# Fitting a nanobody to protocatechuate 3,4-dioxygenase

How can a binder cover greasy side chains while satisfying the charges beside them? That is the problem at this site on the alpha subunit of protocatechuate 3,4-dioxygenase from Pseudomonadota, where hydrophobic strand residues lie among lysines and carboxylates.

Target sequence: MKIDKKGFNLKNSKNILDETPFQTAGPFLHIGCMPNKIKINNLYKNDLGEVPFKNKNEIEMIIIEGSVFDGNGIALDDVMLETWQCDEKGQFFEDNGFARFIPDKLTKQFKLFTVKPGQVENLDGKNQSPHICLLISSRGLNMTLNTRIYFEGDDLINDPILSMVKNNKGNIDSLVAKKIKKNVYVFDVFLQGDKETVFFDI

Starting nanobody: QVQLQESGGGLVQPGGSLRLSCAASGSISSFSLMGWYRQPPGKQREWVATIFGTGSTLYADSVKGRFAISRDNAKNTVYLQMNDLKPEDTAVYYCNAYKNRKDSWGQGTQVTVSS

Computed backbone of the complex, before any changes:
Amino acid sequence: MKIDKKGFNLKNSKNILDETPFQTAGPFLHIGCMPNKIKINNLYKNDLGEVPFKNKNEIEMIIIEGSVFDGNGIALDDVMLETWQCDEKGQFFEDNGFARFIPDKLTKQFKLFTVKPGQVENLDGKNQSPHICLLISSRGLNMTLNTRIYFEGDDLINDPILSMVKNNKGNIDSLVAKKIKKNVYVFDVFLQGDKETVFFDI
Amino acid sequence: QVQLQESGGGLVQPGGSLRLSCAASGSISSFSLMGWYRQPPGKQREWVATIFGTGSTLYADSVKGRFAISRDNAKNTVYLQMNDLKPEDTAVYYCNAYKNRKDSWGQGTQVTVSS
């Protein structure tokens, strides 16, 4: 089920990309993007909350703030966000790195308190830039959208997923969280409109 | 908007200690982070320490092991305990709070480390 580009209506809206980059052969299967699907299904029973890494007192923490906007620019509070990431060293764990949260009812903003993920090394030499996998679901509509959060200031040129987005004429900037101050990034999701976030077909 | 008021600055000898306080006009539990910055004479403002809404803390390398940031949510106050003070710690110290994409700043308190 996809979101209509002209409004927040669940019609024949199309994701920008025809195939999911997570499920292409090779490194994504080895670095945790595909195991996310199996582990995320198991974790749906046991919400991990908004802090995917606990006991990280001596590691630089970051805050990712944002809102999910419909096609009319209205911030939504009836969506659920789920994230998956490696730790600061680029390592994935079975029992860490997941978060599930909803926007605040008053401010319509979500907050994620995490560590900045490290670069993900691949066996084939195509390293992925630091990123967080993001799933957005409507609680009442059984809709799921897949995207990624990259970070302003990182070297993004050699990331294979962003290269595929560019080759399919996707807006790379829609996947890059803006650093607004030390330790704080903003990542707004636009379900439709001129600023529409790139979503991946899964 | 939230008002921040620093206190506890003053003149201290090298090796001495001071505790700075930052009282907020509203609940500090709602801020994503709070922290301390300082502006040494003739220099740009520089970061000193941060406390996140989760309670996690971070420090600039120049103050690690000597300074400690903490908070008391019931008193809506953030503290900076400064130990083993050095002449290079002389600065105006500012409290900062961040919420909803906006910074709030106090007016600053002078710390002078001199014999």

All structures and binding effects here come from computation, not measurement. Residues are numbered sequentially along each chain. Each design makes its swaps in the template, the best nanobody so far, and is compared with it.

## Design 1

How would Ser30 to Gln with Asn96 to Lys change engagement with the target? Predicted engagement weakens greatly, and no reliable pose emerges. Ser30 in CDR1 only grazes target Lys111, while Asn96 in CDR3 hydrogen-bonds to target Lys181. A lysine there may repel Lys181, though neither swap is tested alone. Both are dropped.

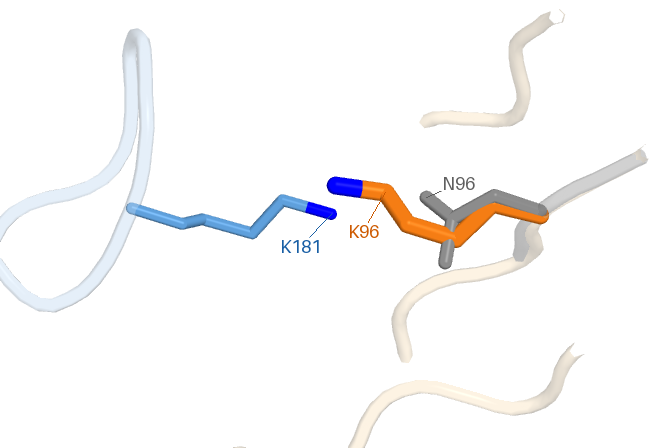
Asn96 to Lys, overlaid on the earlier pose by target Lys181, with the old side chain gray, the new orange and the target blue. The close-ups each come from a single predicted structure, whose polar contacts are dashed; the description keeps to bonds found in a majority of the models.

## Design 2

What do Asn96 to Leu and Arg101 to Pro do to affinity? They leave predicted affinity about the same, but in a different pose. Leu96 trades the bond to target Lys181 for contact with target Phe113. Pro101 in CDR3 leaves target Val186 and the Asp188 salt bridge for target Ile102 and Asp104. The new contacts may offset the losses. The template stays.

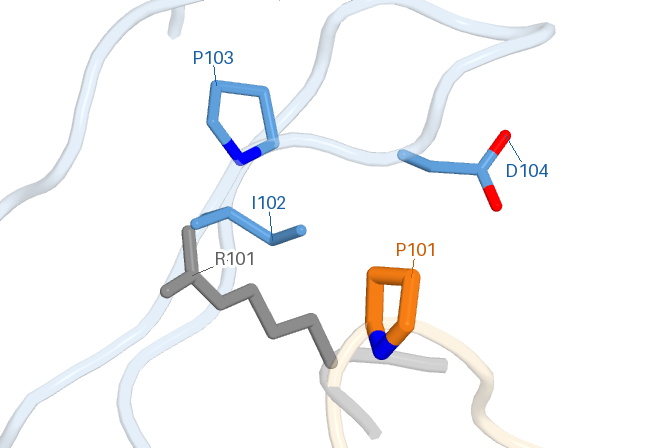
Arg101 to Pro near target Ile102, Pro103 and Asp104, with the old binder overlaid on the new pose.

## Design 3

Does Tyr98 to Gln make a weaker binder? Yes, far weaker in prediction, with no dependable pose. Tyr98 in CDR3 hydrogen-bonds to target Glu65 and lies against it and target Ile180, Lys181 and Val184. Glutamine can still hydrogen-bond, but probably cannot replace the ring's broad surface. Tyrosine stays.

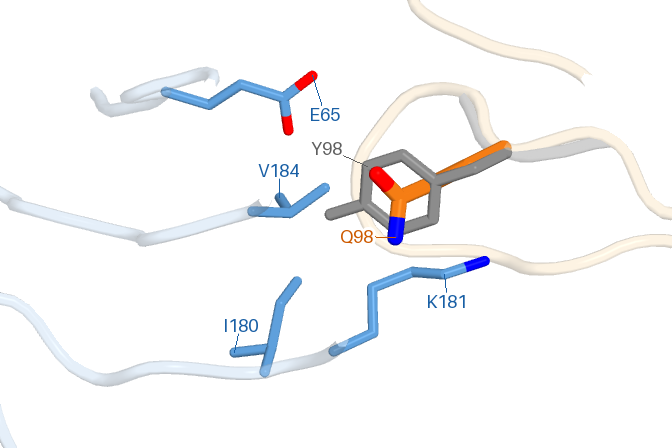
Tyr98 to Gln, overlaid on the earlier pose among target Glu65, Ile180, Lys181 and Val184.

## Design 4

Is binding worse or better with Ser32 to Arg? It is predicted to be much worse, and the binder finds no convincing placement. Ser32 in CDR1 hydrogen-bonds to target Glu65 and Lys111. Arginine could pair with the glutamate, but its bulk and its charge near the lysine probably outweigh that. The swap is discarded.

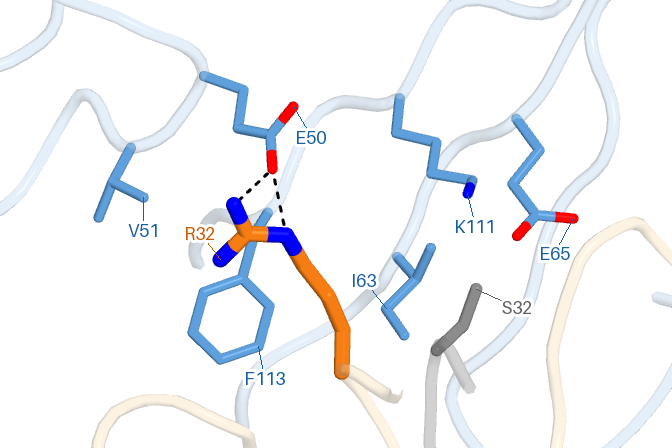
Ser32 to Arg near target Ile63, Glu65, Lys111 and Phe113.

## Design 5

With Ser32 to Asp and Asn100 to Asp, does the nanobody hold on as well as before? Yes, and it is predicted to hold better. Asp32 replaces serine's hydrogen bonds with a salt bridge to target Lys111, and rests against that lysine and target Phe113. In CDR3, Asn100 only brushes target Thr107 and Gln109, whereas Asp100 also bridges to Lys111.

Both acids sit close to target Glu65, and binder Lys99 now approaches Lys111, but the bridges apparently outweigh these repulsions. The swaps share the credit, and this design becomes the template.

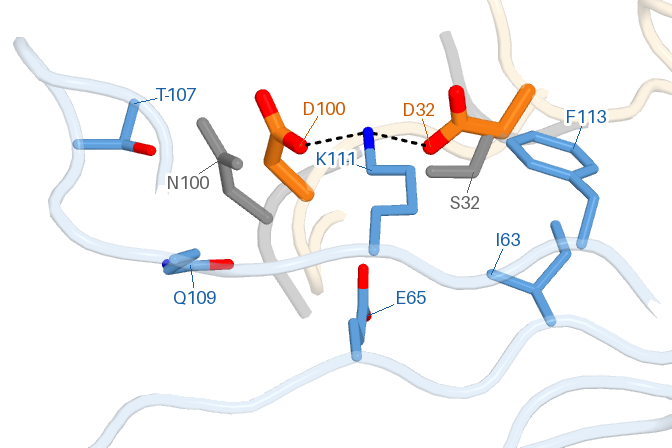
Ser32 to Asp and Asn100 to Asp around target Glu65, Lys111 and Phe113.

## Design 6

What's the verdict on Leu58 to Asn? Favourable: predicted binding improves. Leu58 in CDR2 leans on target Glu60. Asparagine instead hydrogen-bonds to target Asn183 and the backbone of target Ile59 and Met61, while nestling against Met61. Binder Thr50 gains a bond to Asn183, and binder Phe52 reaches target Ile62. A small amide seems to suit this polar edge, and Asn58 joins the template.

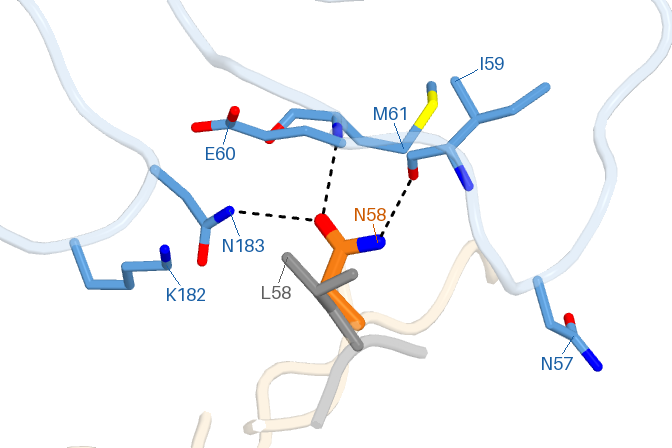
Leu58 to Asn beside target Ile59, Glu60, Met61 and Asn183.

## Design 7

How would Phe52 to Thr change engagement? It sharply weakens modelled engagement. Phe52 in CDR2 covers target Met61, Ile62, Ile63, Phe113 and Asn183, while threonine makes no lasting contact. Binder Thr50, Thr54 and Asn58 lose contacts too, suggesting that the ring seats its neighbours. Phenylalanine stays.

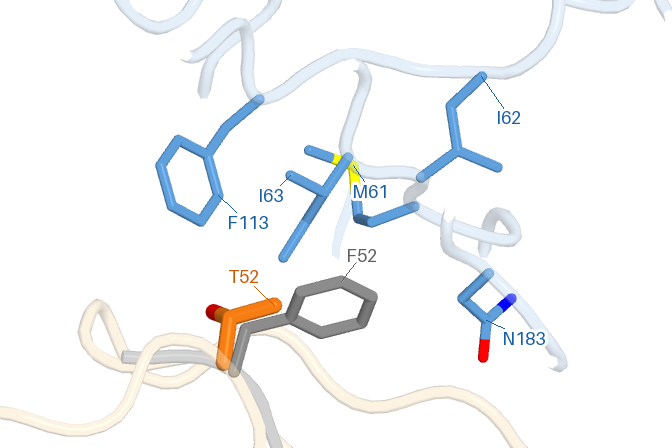
Phe52 to Thr facing target Met61, Ile62, Ile63, Phe113 and Asn183.

## Design 8

What does Asp103 to Asn do to affinity? Predicted affinity hardly moves. This CDR3 residue loses its salt bridge to target Lys181 but still touches the lysine, which gains a hydrogen bond from binder Tyr37. Binder Asn58 loses its bonds to target Ile59 and Asn183. The bridge appears dispensable, but with no gain the template stands.

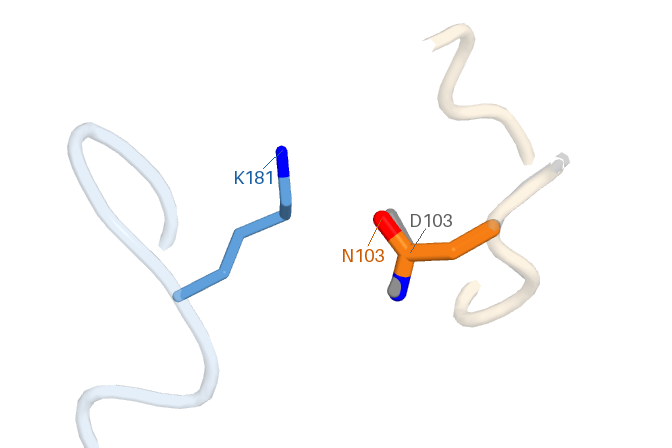
Asp103 to Asn next to target Lys181.

## Design 9

Do Asp32 to Trp and Asn58 to Thr make a weaker binder? Yes, the prediction is far weaker. Trp32 lies against target Ile63, Glu65 and Lys111, but the Lys111 salt bridges from binder positions 32 and 100 both vanish. Thr58 loses asparagine's hydrogen bonds and only skims target Asn183. Either loss could be responsible, and neither swap is kept.

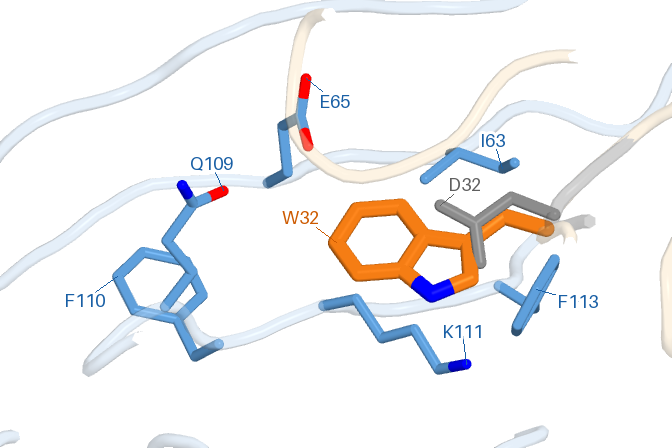
Asp32 to Trp near target Ile63, Glu65, Lys111 and Phe113.

## Design 10

Is binding worse or better with Arg101 to Gln? Neither; the computed result is about level. Glutamine gives up the salt bridge to target Asp188, keeps contact with target Val186 and adds target Ile180, so the charge seems optional. Binder Asn58 again loses its bonds to target Ile59 and Asn183 without evident cost, suggesting that those alone do not explain its benefit. The template is unchanged.

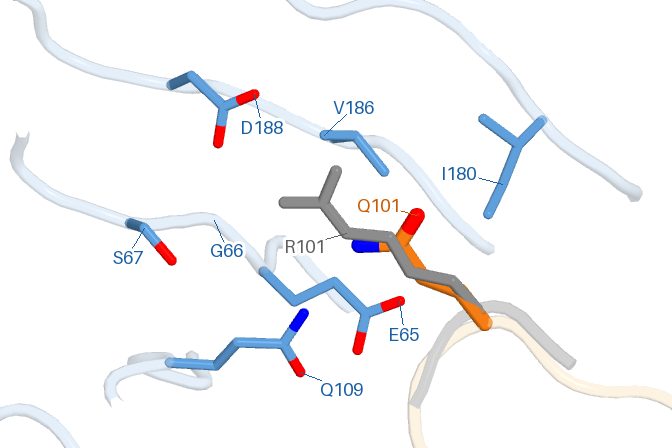
Arg101 to Gln near target Ile180, Val186 and Asp188.

## Design 11

With Leu33 to Phe and Lys99 to Arg, does the nanobody hold on as well? No, its predicted hold is much poorer. Leu33 in CDR1 touches target Ile63, and phenylalanine extends to target Lys181 and Val184 as well. Arg99 in CDR3, like the lysine before it, puts positive charge near target Lys111. Binder Thr50 and Asn58 lose contacts. Crowding or repulsion may contribute, but the contacts do not settle the cause. Both swaps are dropped.

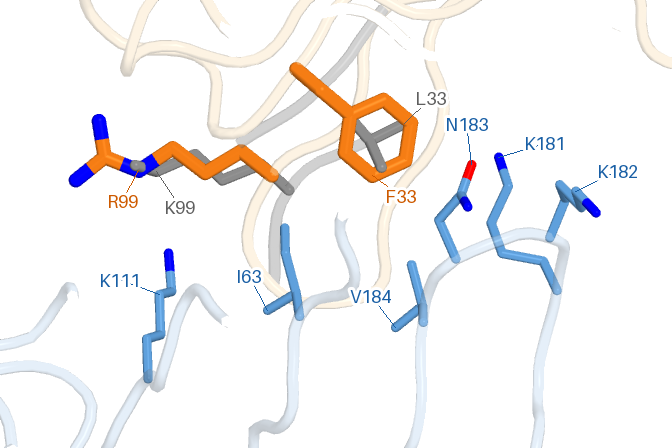
Leu33 to Phe and Lys99 to Arg near target Ile63, Lys111, Lys181 and Val184.

## Design 12

What's the verdict on Asp32 to Arg? Strongly unfavourable for predicted binding, with no trustworthy pose. The swap replaces a salt-bridge partner of target Lys111 with a long side chain of the lysine's own charge. As in design 4, arginine seems a poor match here. Aspartate stays.

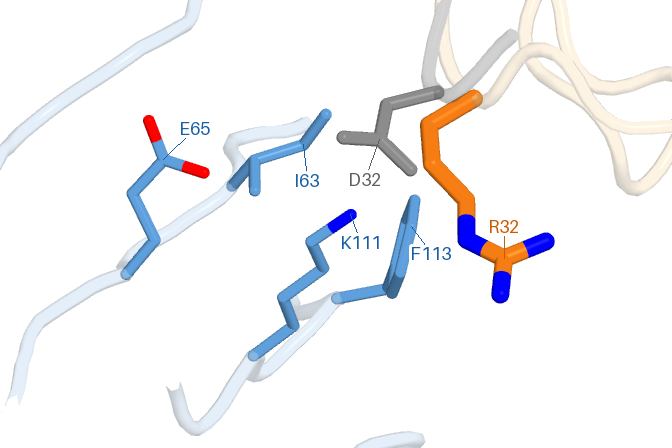
Asp32 to Arg, overlaid on the earlier pose by target Ile63, Glu65, Lys111 and Phe113.

## Design 13

How would Leu33 to Trp with Asn58 to Tyr change engagement? Expected engagement falls steeply, and no credible pose remains. Large rings replace both the leucine against target Ile63 and the amide bonded to the target backbone. Either may be too bulky, and neither is carried forward.

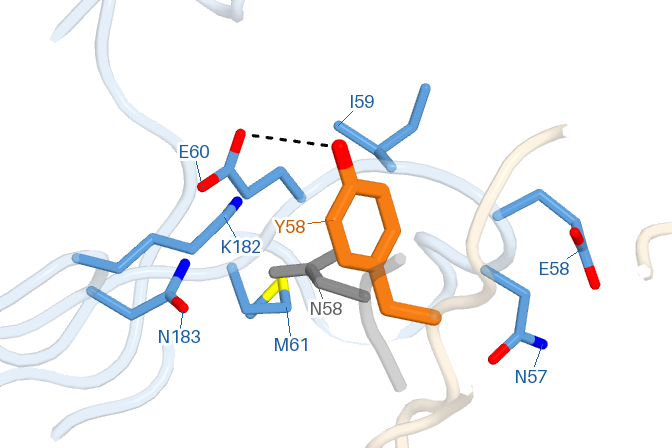
Asn58 to Tyr near target Ile59, Glu60, Met61 and Asn183.

## Design 14

What do Thr57 to Lys and Asn96 to Arg do to affinity? They greatly reduce predicted affinity, and the pose shifts. Position 57 in CDR2 only grazes target Asn57, before and after. Arg96 abandons target Lys181 for the backbone of target Lys182. Binder Trp47 loses Lys182 and Thr50 loses target Asn183, although Tyr37 gains contacts. As in design 1, positive charge at 96 is a suspect, but is not isolated. The template stays.

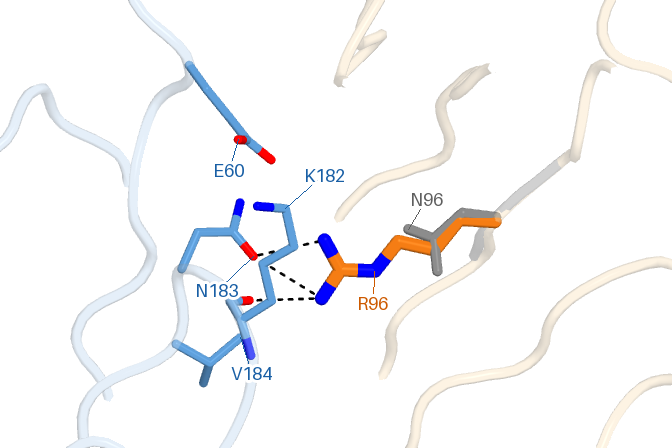
Asn96 to Arg near target Glu60, Lys182, Asn183 and Val184, with the old binder overlaid on the new pose.

## Design 15

Does Phe52 to Asn make a weaker binder? Yes, it is predicted to be weaker, though less drastically than with threonine. Asparagine scarcely reaches target Met61 and leaves the rest of the ring's patch, and binder Thr50, Thr54 and Asn58 again lose contacts. A small polar group seems unable to cover this greasy surface, so the swap is rejected.

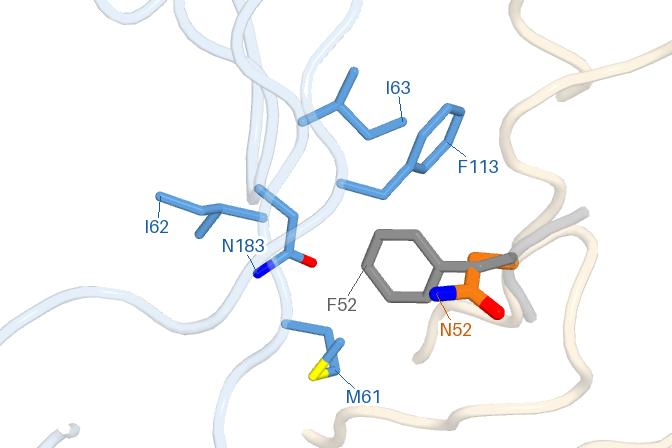
Phe52 to Asn facing target Met61, Ile62, Ile63, Phe113 and Asn183.

## Design 16

Is binding worse or better with Asn58 to Val and Tyr98 to Gln? Far worse in the model, with a shifted pose. Val58 trades its hydrogen bonds for contact with target Ile63, which binder Leu33 loses. Gln98 leaves the tyrosine's site to bond with the backbone of target Gly49 and Val51. Design 3 suggests that losing the tyrosine could suffice to explain this. Neither swap is kept.

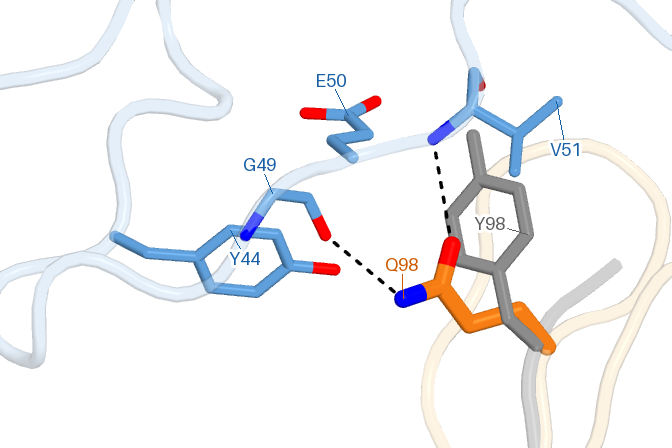
Tyr98 to Gln near target Gly49, Glu50 and Val51, with the old binder overlaid on the new pose.

## Design 17

With Phe52 to Leu and Asp103 to Ile, does the nanobody hold on as well? No, it is predicted to hold far less well. Leu52 keeps target Met61 and Ile63 but loses Ile62, Phe113 and Asn183. Ile103 touches target Lys181 without a salt bridge, and binder Tyr98 loses its snug fit against target Glu65. Since design 8 tolerates losing that bridge, the missing ring is the likelier cause, although isoleucine may add its own cost. The template stands.

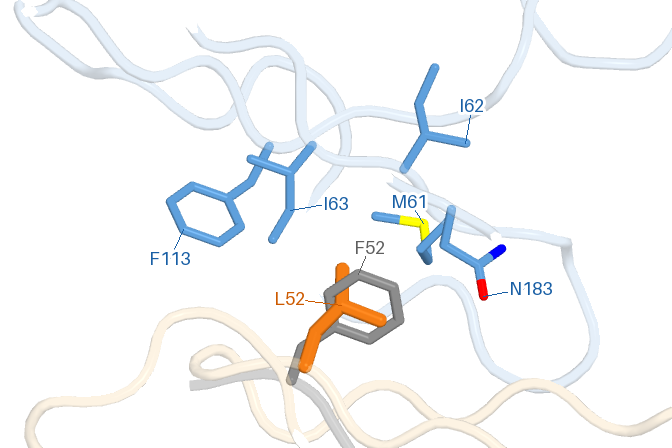
Phe52 to Leu facing target Met61, Ile62, Ile63, Phe113 and Asn183.

## What this target wants

The best nanobody is design 6, carrying Ser32 to Asp, Asn100 to Asp and Leu58 to Asn. It is predicted to bind far better than the start, with a confidently modelled interface.

Final sequence: QVQLQESGGGLVQPGGSLRLSCAASGSISSFDLMGWYRQPPGKQREWVATIFGTGSTNYADSVKGRFAISRDNAKNTVYLQMNDLKPEDTAVYYCNAYKDRKDSWGQGTQVTVSS

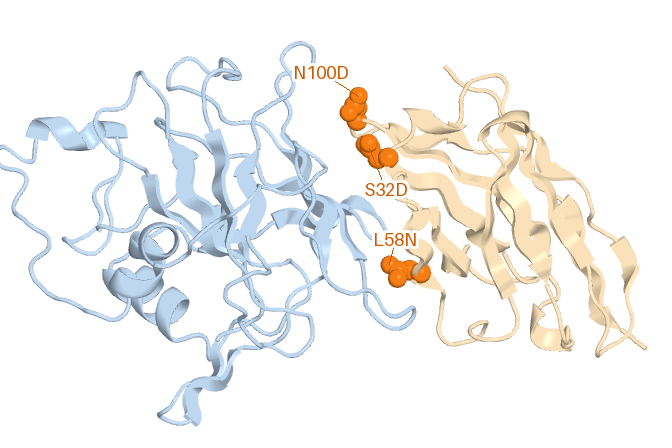
The final complex, with the target pale blue, the binder pale orange and side chains that differ from the start as orange spheres.

The predictions favor two aromatic anchors on the binder: Phe52 over target Met61, Ile62, Ile63 and Phe113, and Tyr98 against target Ile180, Lys181 and Val184 with a hydrogen bond to Glu65. Around these they favor aspartates at 32 and 100, tested as a pair, facing target Lys111, and a small amide at 58 beside the target backbone. The binder's salt bridges from 101 and 103 each appear optional.

They disfavor small polar replacements for either anchor, and arginine at 32. Larger rings at 33 and positive charge at 96 also look risky, though that evidence comes only from paired swaps.